Interviewer: What is the target?

Designer: Ribosomal RNA large subunit methyltransferase H from Beijerinckia indica subsp. indica.

Interviewer: Its sequence is MRLQLIGIGRTKAGAERELTARYLERAGQAGRAIGFPSVELREIEESRARRGDERKAQEGKAIRALLQPASLIVAFDEHGRSIDSEGFADCLGQARDSGKAMMHFLIGGADGLEPALTESAAFVFAFGKMTWPHQLVRIMAAEQIYRAMTILGHHPYHRA

The starting binder, a 63-residue minibinder, is MSSYERLLAEIYRFMAKFEGGEEARREVEEAADNELDALTLAIDGLIDLRQESDRREERRRSQ

This is the structural model for those sequences.
């Protein structure tokens, strides 16, 4: 099953881009042997619309253009269920075993995701009760994908 | 301030919001060989602190 992280906002060269890339590269290397042949990042430019709801709608339209048939959608949203690394890994493993071609992981910009996307997602996760800057959410999502690969592959990275 | 220093300071600020955050920061500072290594260790520590906080809350609800 292919994994695709879709993030709103293009990351400039710097620490955020390098750290995200490091986790996604590790995830790709760890996942190949266990049924996850690729992990990629797709970046969508933030909308320049003046209204927050209009920005989210424009960004949501761009996200939907990337969504594949026979895919599973995971949204990261502050109102979602707090992510548990073992439960998250089980989610990825079950989707792979059910024959899903791709899992999309959606991260909104500063205004969050269009509500229609979170409402239609198979899973909506948060990183605890805290509100996070969207740049940190992208890094944490990449780390959790890598961690899920290590759990499914029985590597000693994850500490229960 | 570099992007690495700015990001690391932001991660440390969030770590400080959790029980054990000061100790986790010291462990990062002692173990890290460079800024990117420090960022990786800090993100690891932050995720662990958040998950432990969730487990503590779950235990309180089950009492």
């Amino acid at each position: 099953m292919r994994l695709q992280l879709i993030g709103i906002g293009r990351t400039k060269a710097g620490a955020e881009r390098e750290l995200t890339a490091r986790y996604l590269e590790r995830a790709g290397q760890a996942g190949r042997a266990i049924g996850f042949p690729s992990v990629e990042l797709r970046e969508i430019e933030e909308s320049r619309a003046r209204r927050g709801d209009e920005r989210k709608a424009q960004e949501g339209k761009a996200i939907r253009a990337l969504l594949q048939p026979a895919s599973l959608i995971v949204a990261f949203d502050e109102h979602g269920r707090s992510i548990d690394s073992e439960g998250f890994a089980d989610c990825l493993g079950q989707a792979r075993d059910s024959g899903k071609a791709m899992m999309h992981f959606l991260i909104g910009g500063a205004d969050g995701l269009e509500p229609a996307l979170t409402e239609s997602a198979a899973f909506v996760f948060a990183f605890g009760k805290m509100t996070w800057p969207h740049q940190l959410v992208r890094i944490m999502a990449a780390e959790q994908i890598y961690r899920a690969m290590t759990i499914l592959g029985h590597h000693p990275y994850h500490r229960a | 301030m570099s992007s690495y220093e700015r990001l690391l300071a932001e991660i440390y600020r969030f770590m400080a919001k959790f029980e054990g955050g000061e100790e986790a920061r010291r462990e990062v500072e002692e173990a890290a060989d460079n800024e990117l290594d420090a960022l990786t260790l800090a993100i690891d520590g932050l995720i662990d602190l958040r998950q432990e906080s969730d487990r503590r809350e779950e235990r309180r609800r089950s009492q």

Where does it sit?

Designer: Its first and third helices lie across target helices bearing Leu19, Tyr23, Ile139 and Met140, and loops around Ser82 and Trp132. All structures and effects here are computed, not measured in experiments.

Interviewer: Each round is compared with the baseline, the best design so far. What's the predicted effect of Ile47 to Leu?

Designer: Negative. This third-helix residue keeps touching target Met140 and adds Glu143, but binder Arg50 loses its hydrogen bonds and binder Glu10 leaves target Leu136. The different branching may unsettle the fit.

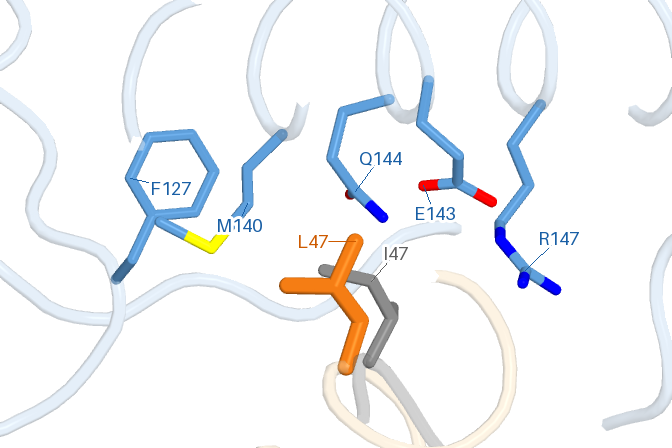
Ile47 to Leu near target Met140 and Glu143, with the old side chain gray, the new orange and target residues blue. In every panel, a dashed line is a polar contact in that particular model; the description keeps to bonds found in a majority of the models.

Interviewer: Does Arg50 to Met strengthen binding?

Designer: Yes, greatly, in the prediction, and it becomes the baseline. Methionine gives up arginine's hydrogen bonds to target Ser82 and the Ile83 backbone but stays against Phe127 and Gly128. This spot probably prefers a greasy chain to a partly buried charge.

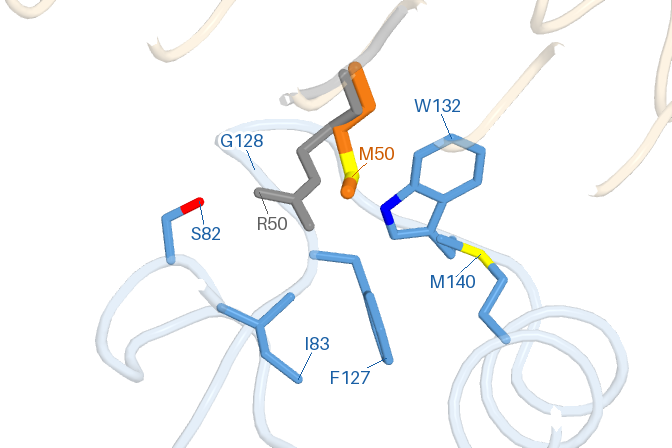
Arg50 to Met near target Ser82, Ile83, Phe127 and Gly128.

Interviewer: Would Phe14 to Ala with Asp54 to Ala bind better or worse?

Designer: Far worse, as modelled. The first-helix ring covers target Met130, Trp132, Pro133 and Leu136, whereas alanine reaches only Trp132. Position 54 also loses its hydrogen bond to target Ser82. I suspect the ring matters more, but the swaps aren't separated.

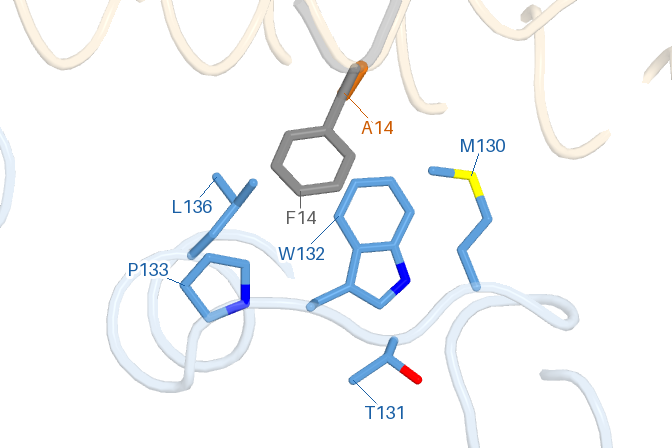
Phe14 to Ala near target Met130, Trp132, Pro133 and Leu136.

Interviewer: After Leu7 to Ile, how well does it bind?

Designer: Much less well, by prediction. In the first helix, leucine touches target Ala15, Glu16 and Ile139. Isoleucine, branching nearer the backbone, misses Ile139, so equal greasiness apparently can't replace shape.

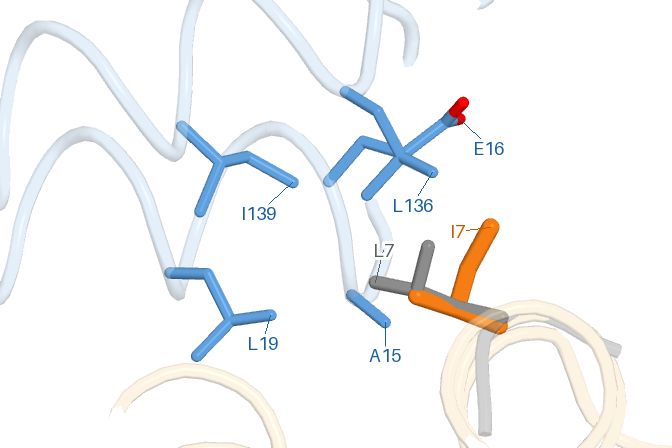
Leu7 to Ile near target Ala15, Glu16 and Ile139.

Interviewer: What's the predicted effect of binder Glu19 to Arg?

Designer: Neutral. Neither side chain at this loop position has a lasting target contact, which probably explains why reversing the charge matters little. The baseline stays.

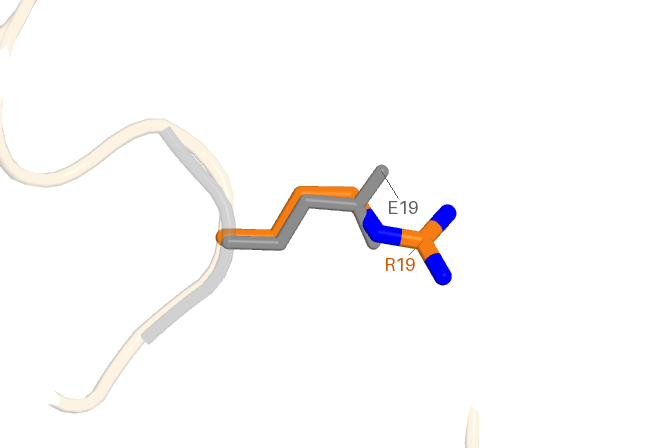
Glu19 to Arg, with no target residue close enough to draw.

Interviewer: Does Thr40 to Gln with Ile43 to Met strengthen binding?

Designer: Yes, it's predicted to, and both carry forward. The longer glutamine keeps the hydrogen bonds to target Arg22 and Tyr23, adds one to Arg26 and touches Leu19. Methionine stays against target Tyr23 and Ile139 while trading charged Glu143 for nonpolar Met140. Binder Asp37 also gains a salt bridge to target Arg22. Either swap could be responsible.

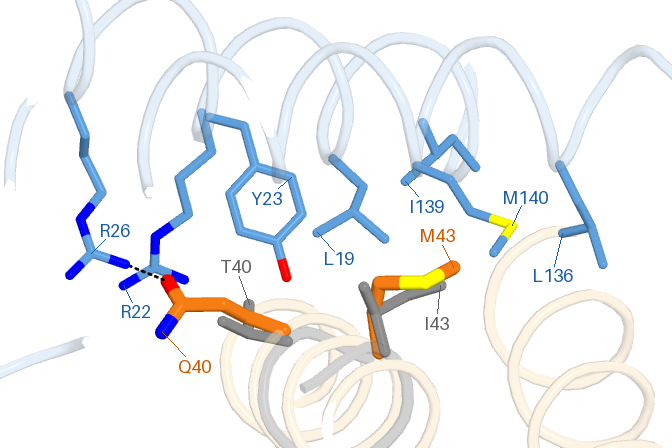
Thr40 to Gln and Ile43 to Met near target Arg22, Tyr23, Arg26 and Met140.

Interviewer: Would Asp54 to Glu bind better or worse?

Designer: Neither; it's computed to be about the same, so aspartate stays. The longer acid keeps the hydrogen bond to target Ser82 and adds contact with Gly128, while binder Leu36 slips off target Leu19.

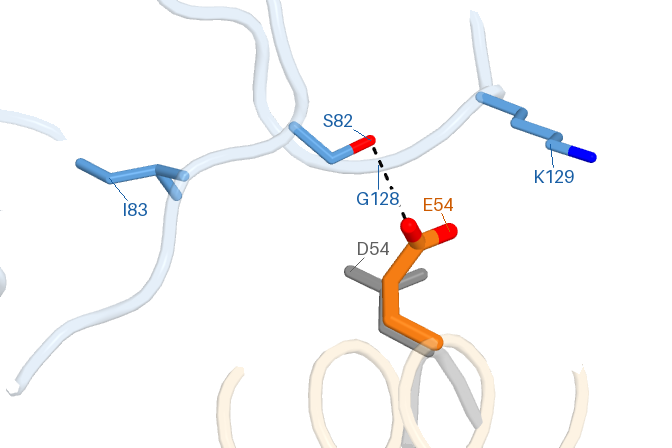
Asp54 to Glu near target Ser82 and Gly128.

Interviewer: After Leu36 to Glu with Arg55 to Asp, how well does it bind?

Designer: Far less well, the prediction says. Leu36 rests against target Glu18, Leu19 and Arg22. Glutamate loses that packing and puts a negative charge near Glu18, and binder Leu39 leaves target Leu19. Position 55 has no stable contact either way, though it could still contribute.

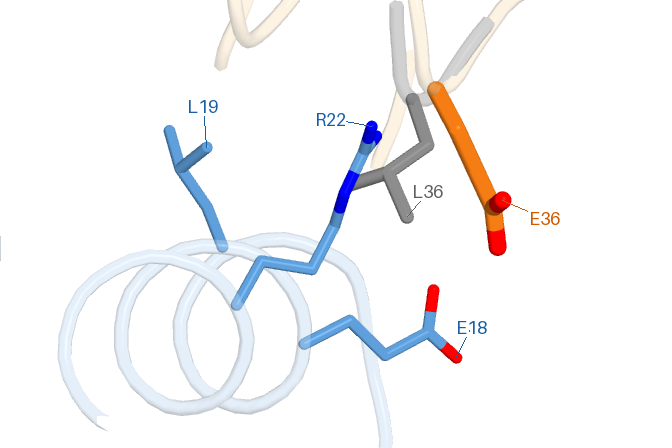
Leu36 to Glu near target Glu18, Leu19 and Arg22.

Interviewer: What's the predicted effect of Leu39 to Gly?

Designer: Strongly negative. Leucine nestles against target Ala15 and Leu19, while glycine hardly grazes Leu19. Removing the side chain probably leaves a gap and may loosen the third helix.

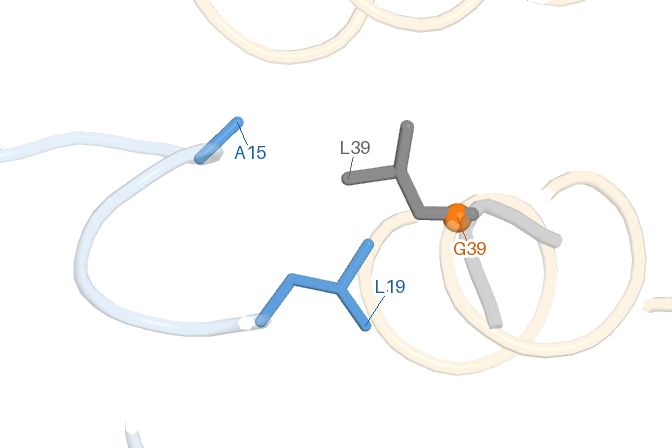
Leu39 to Gly near target Ala15 and Leu19.

Interviewer: Does Asp44 to Ile with Arg55 to Phe strengthen binding?

Designer: No, modelled binding gets weaker. Isoleucine removes a negative charge near target Glu143 and still touches Tyr157, but forfeits hydrogen bonds to Tyr23 and Tyr157. Binder Leu36 and Leu39 also leave target Leu19. Phe55 finds no steady partner, and the blame can't be divided.

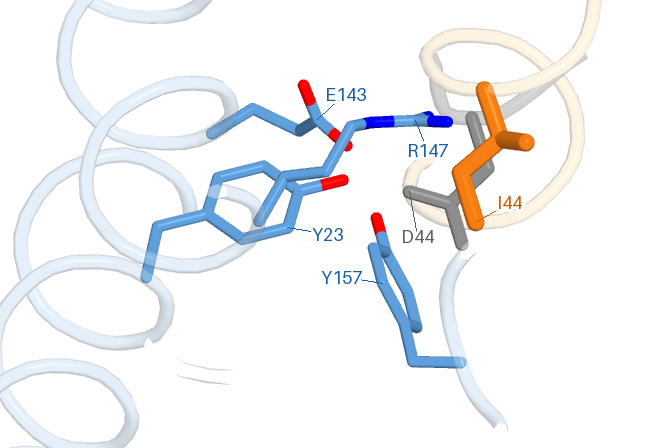
Asp44 to Ile near target Tyr23, Glu143 and Tyr157.

Interviewer: Would Leu36 to Tyr bind better or worse?

Designer: Much worse, as computed. Tyrosine only brushes target Glu18 and Arg22, and both it and binder Leu39 are off target Leu19. The ring seems too bulky to settle where leucine does.

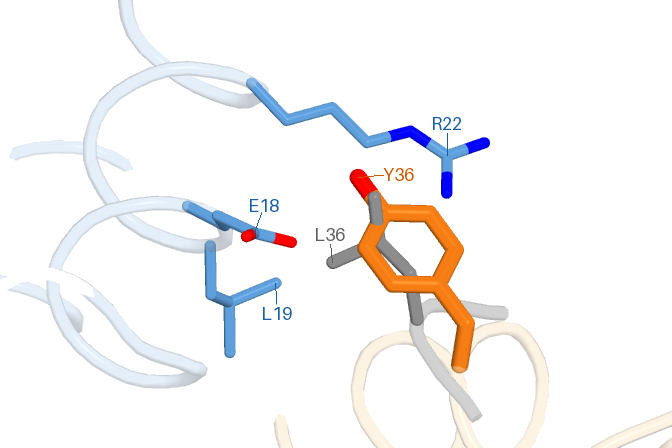
Leu36 to Tyr near target Glu18, Leu19 and Arg22.

Interviewer: After Leu7 to Val, how well does it bind?

Designer: Less well, by prediction. Like isoleucine, valine keeps target Ala15 and Glu16 but falls short of Ile139. A new salt bridge from binder Arg6 to target Glu16 may explain the smaller penalty, although binder Asp37 loses its own.

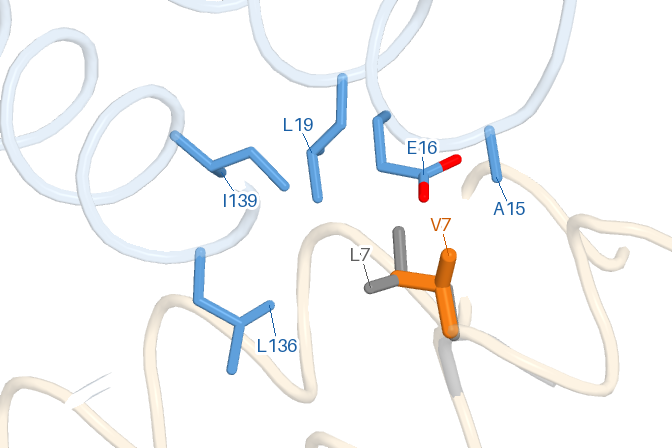
Leu7 to Val near target Ala15, Glu16 and Ile139.

Interviewer: What's the predicted effect of Leu39 to Tyr?

Designer: Strongly negative. The modelling gives no reliable placement, so I can't describe new contacts. Taken with glycine, it suggests the space by target Ala15 and Leu19 suits a medium-sized side chain.

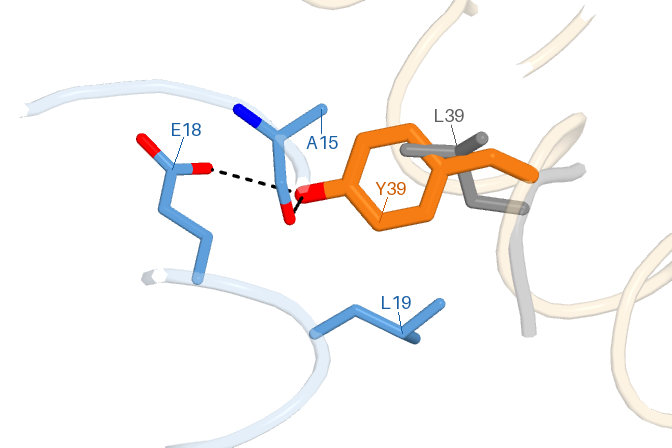
Leu39 to Tyr near target Ala15, Glu18 and Leu19.

Interviewer: Does Leu46 to Ile strengthen binding?

Designer: No, it's expected to weaken it. Both touch target Trp132, though binder Met50 loses contact with target Met140. A subtle packing shift is possible, but the contacts say little more.

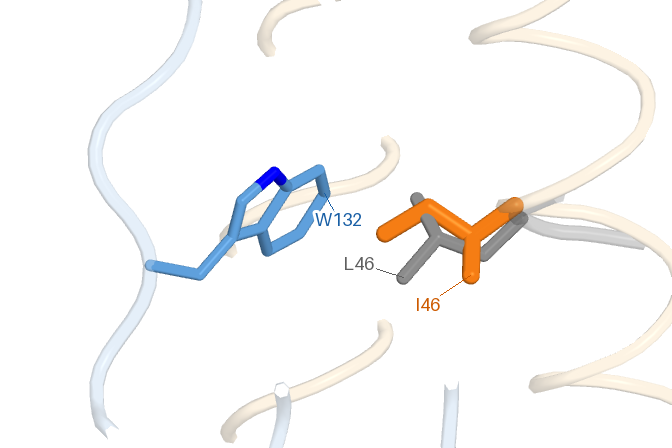
Leu46 to Ile beside target Trp132.

Interviewer: Would Leu36 to Glu alone bind better or worse?

Designer: Worse, as modelled, though less so than when paired with Arg55 to Asp. A backbone hydrogen bond to target Arg22 replaces leucine's packing, and binder Leu39 again leaves target Leu19. Losing that nonpolar cover seems costly in itself.

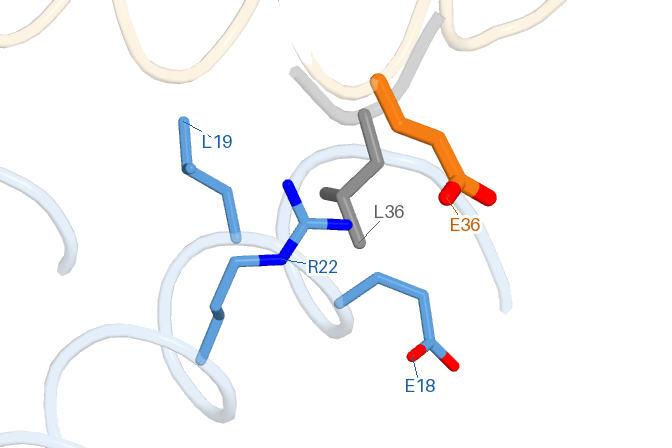
Leu36 to Glu near target Glu18, Leu19 and Arg22.

Interviewer: After Arg55 to Gln, how well does it bind?

Designer: About as well as before, by prediction. Neither residue steadily engages the target, so the positive charge seems dispensable. The baseline keeps arginine.

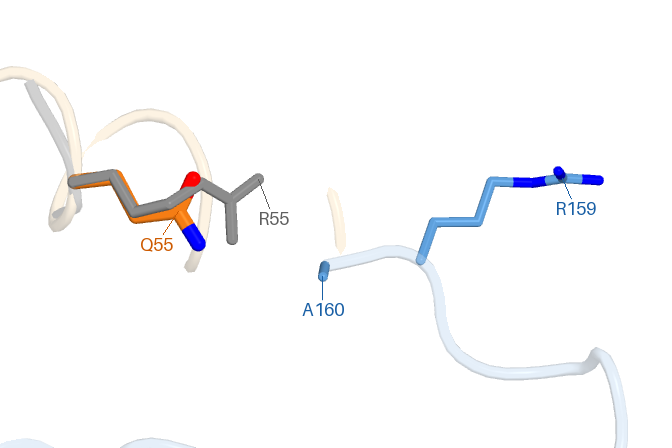
Arg55 to Gln near target Arg159 and Ala160.

Interviewer: What's the predicted effect of Leu7 to Phe?

Designer: Strongly negative. The ring keeps leucine's partners and adds target Leu136, but binder Glu10 loses Leu136 and binder Leu36 loses target Leu19. The extra bulk may displace its neighbors, so touching more needn't mean fitting better.

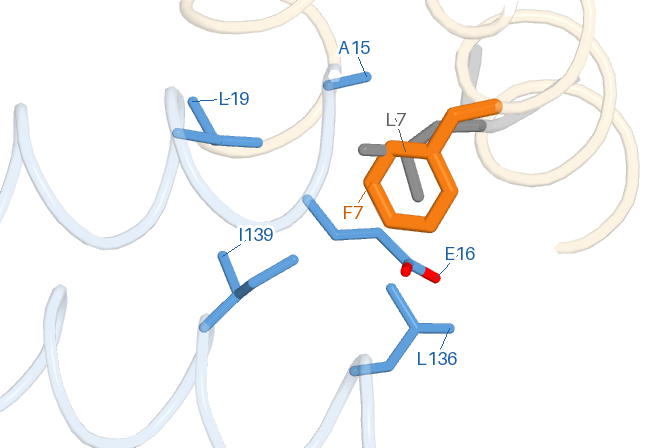
Leu7 to Phe near target Ala15, Glu16, Leu136 and Ile139.

Interviewer: Does Asp44 to Pro strengthen binding?

Designer: Yes, in the prediction, making it the baseline. Aspartate's hydrogen bonds to target Tyr23 and Tyr157 go, as does its repulsion with Glu143, and the backbone now hydrogen-bonds to target Arg147. Binder Met43, Ile47 and Gln51 gain contact with target Glu143, Gln144 and Asp84, respectively. Isoleucine also removed the charge, in a pair that fared worse, so proline may help by reshaping the helix locally.

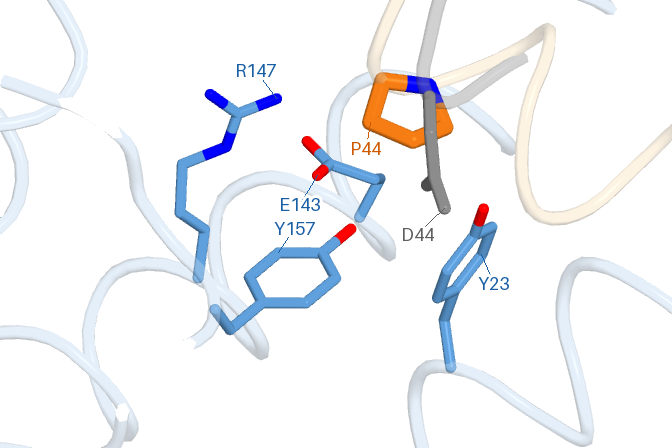
Asp44 to Pro near target Tyr23, Glu143, Arg147 and Tyr157.

Interviewer: Which design is best overall?

Designer: The one combining Arg50 to Met, Thr40 to Gln, Ile43 to Met and Asp44 to Pro. It's predicted to bind far better than the start, with a confidently modelled interface.

Its sequence is MSSYERLLAEIYRFMAKFEGGEEARREVEEAADNELDALQLAMPGLIDLMQESDRREERRRSQ

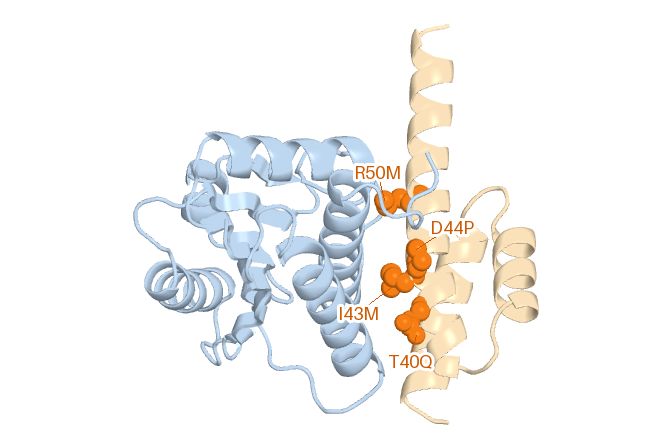
The final complex, with the target pale blue, the binder pale orange and changed side chains as orange spheres.

Interviewer: What does this target want from a binder?

Designer: The predictions favor closely fitted nonpolar side chains. That means leucines at binder positions 7, 36 and 39, facing the target's Ala15 to Arg22 stretch, with Leu7 also reaching Ile139. They favor binder Leu46, and probably Phe14, against target Trp132, binder Ile47 against target Met140, and methionine at 50 against target Phe127.

Binder Gln40 and Met43 are favored as a pair, one hydrogen-bonding to target arginines and the other meeting nonpolar surface, as is proline at 44. Binder position 19 tolerates arginine, 54 either acid and 55 glutamine.

The predictions argue against rings at 7, 36 or 39, branching near the backbone at 7 or 46, glycine at 39, glutamate at 36 and arginine at 50.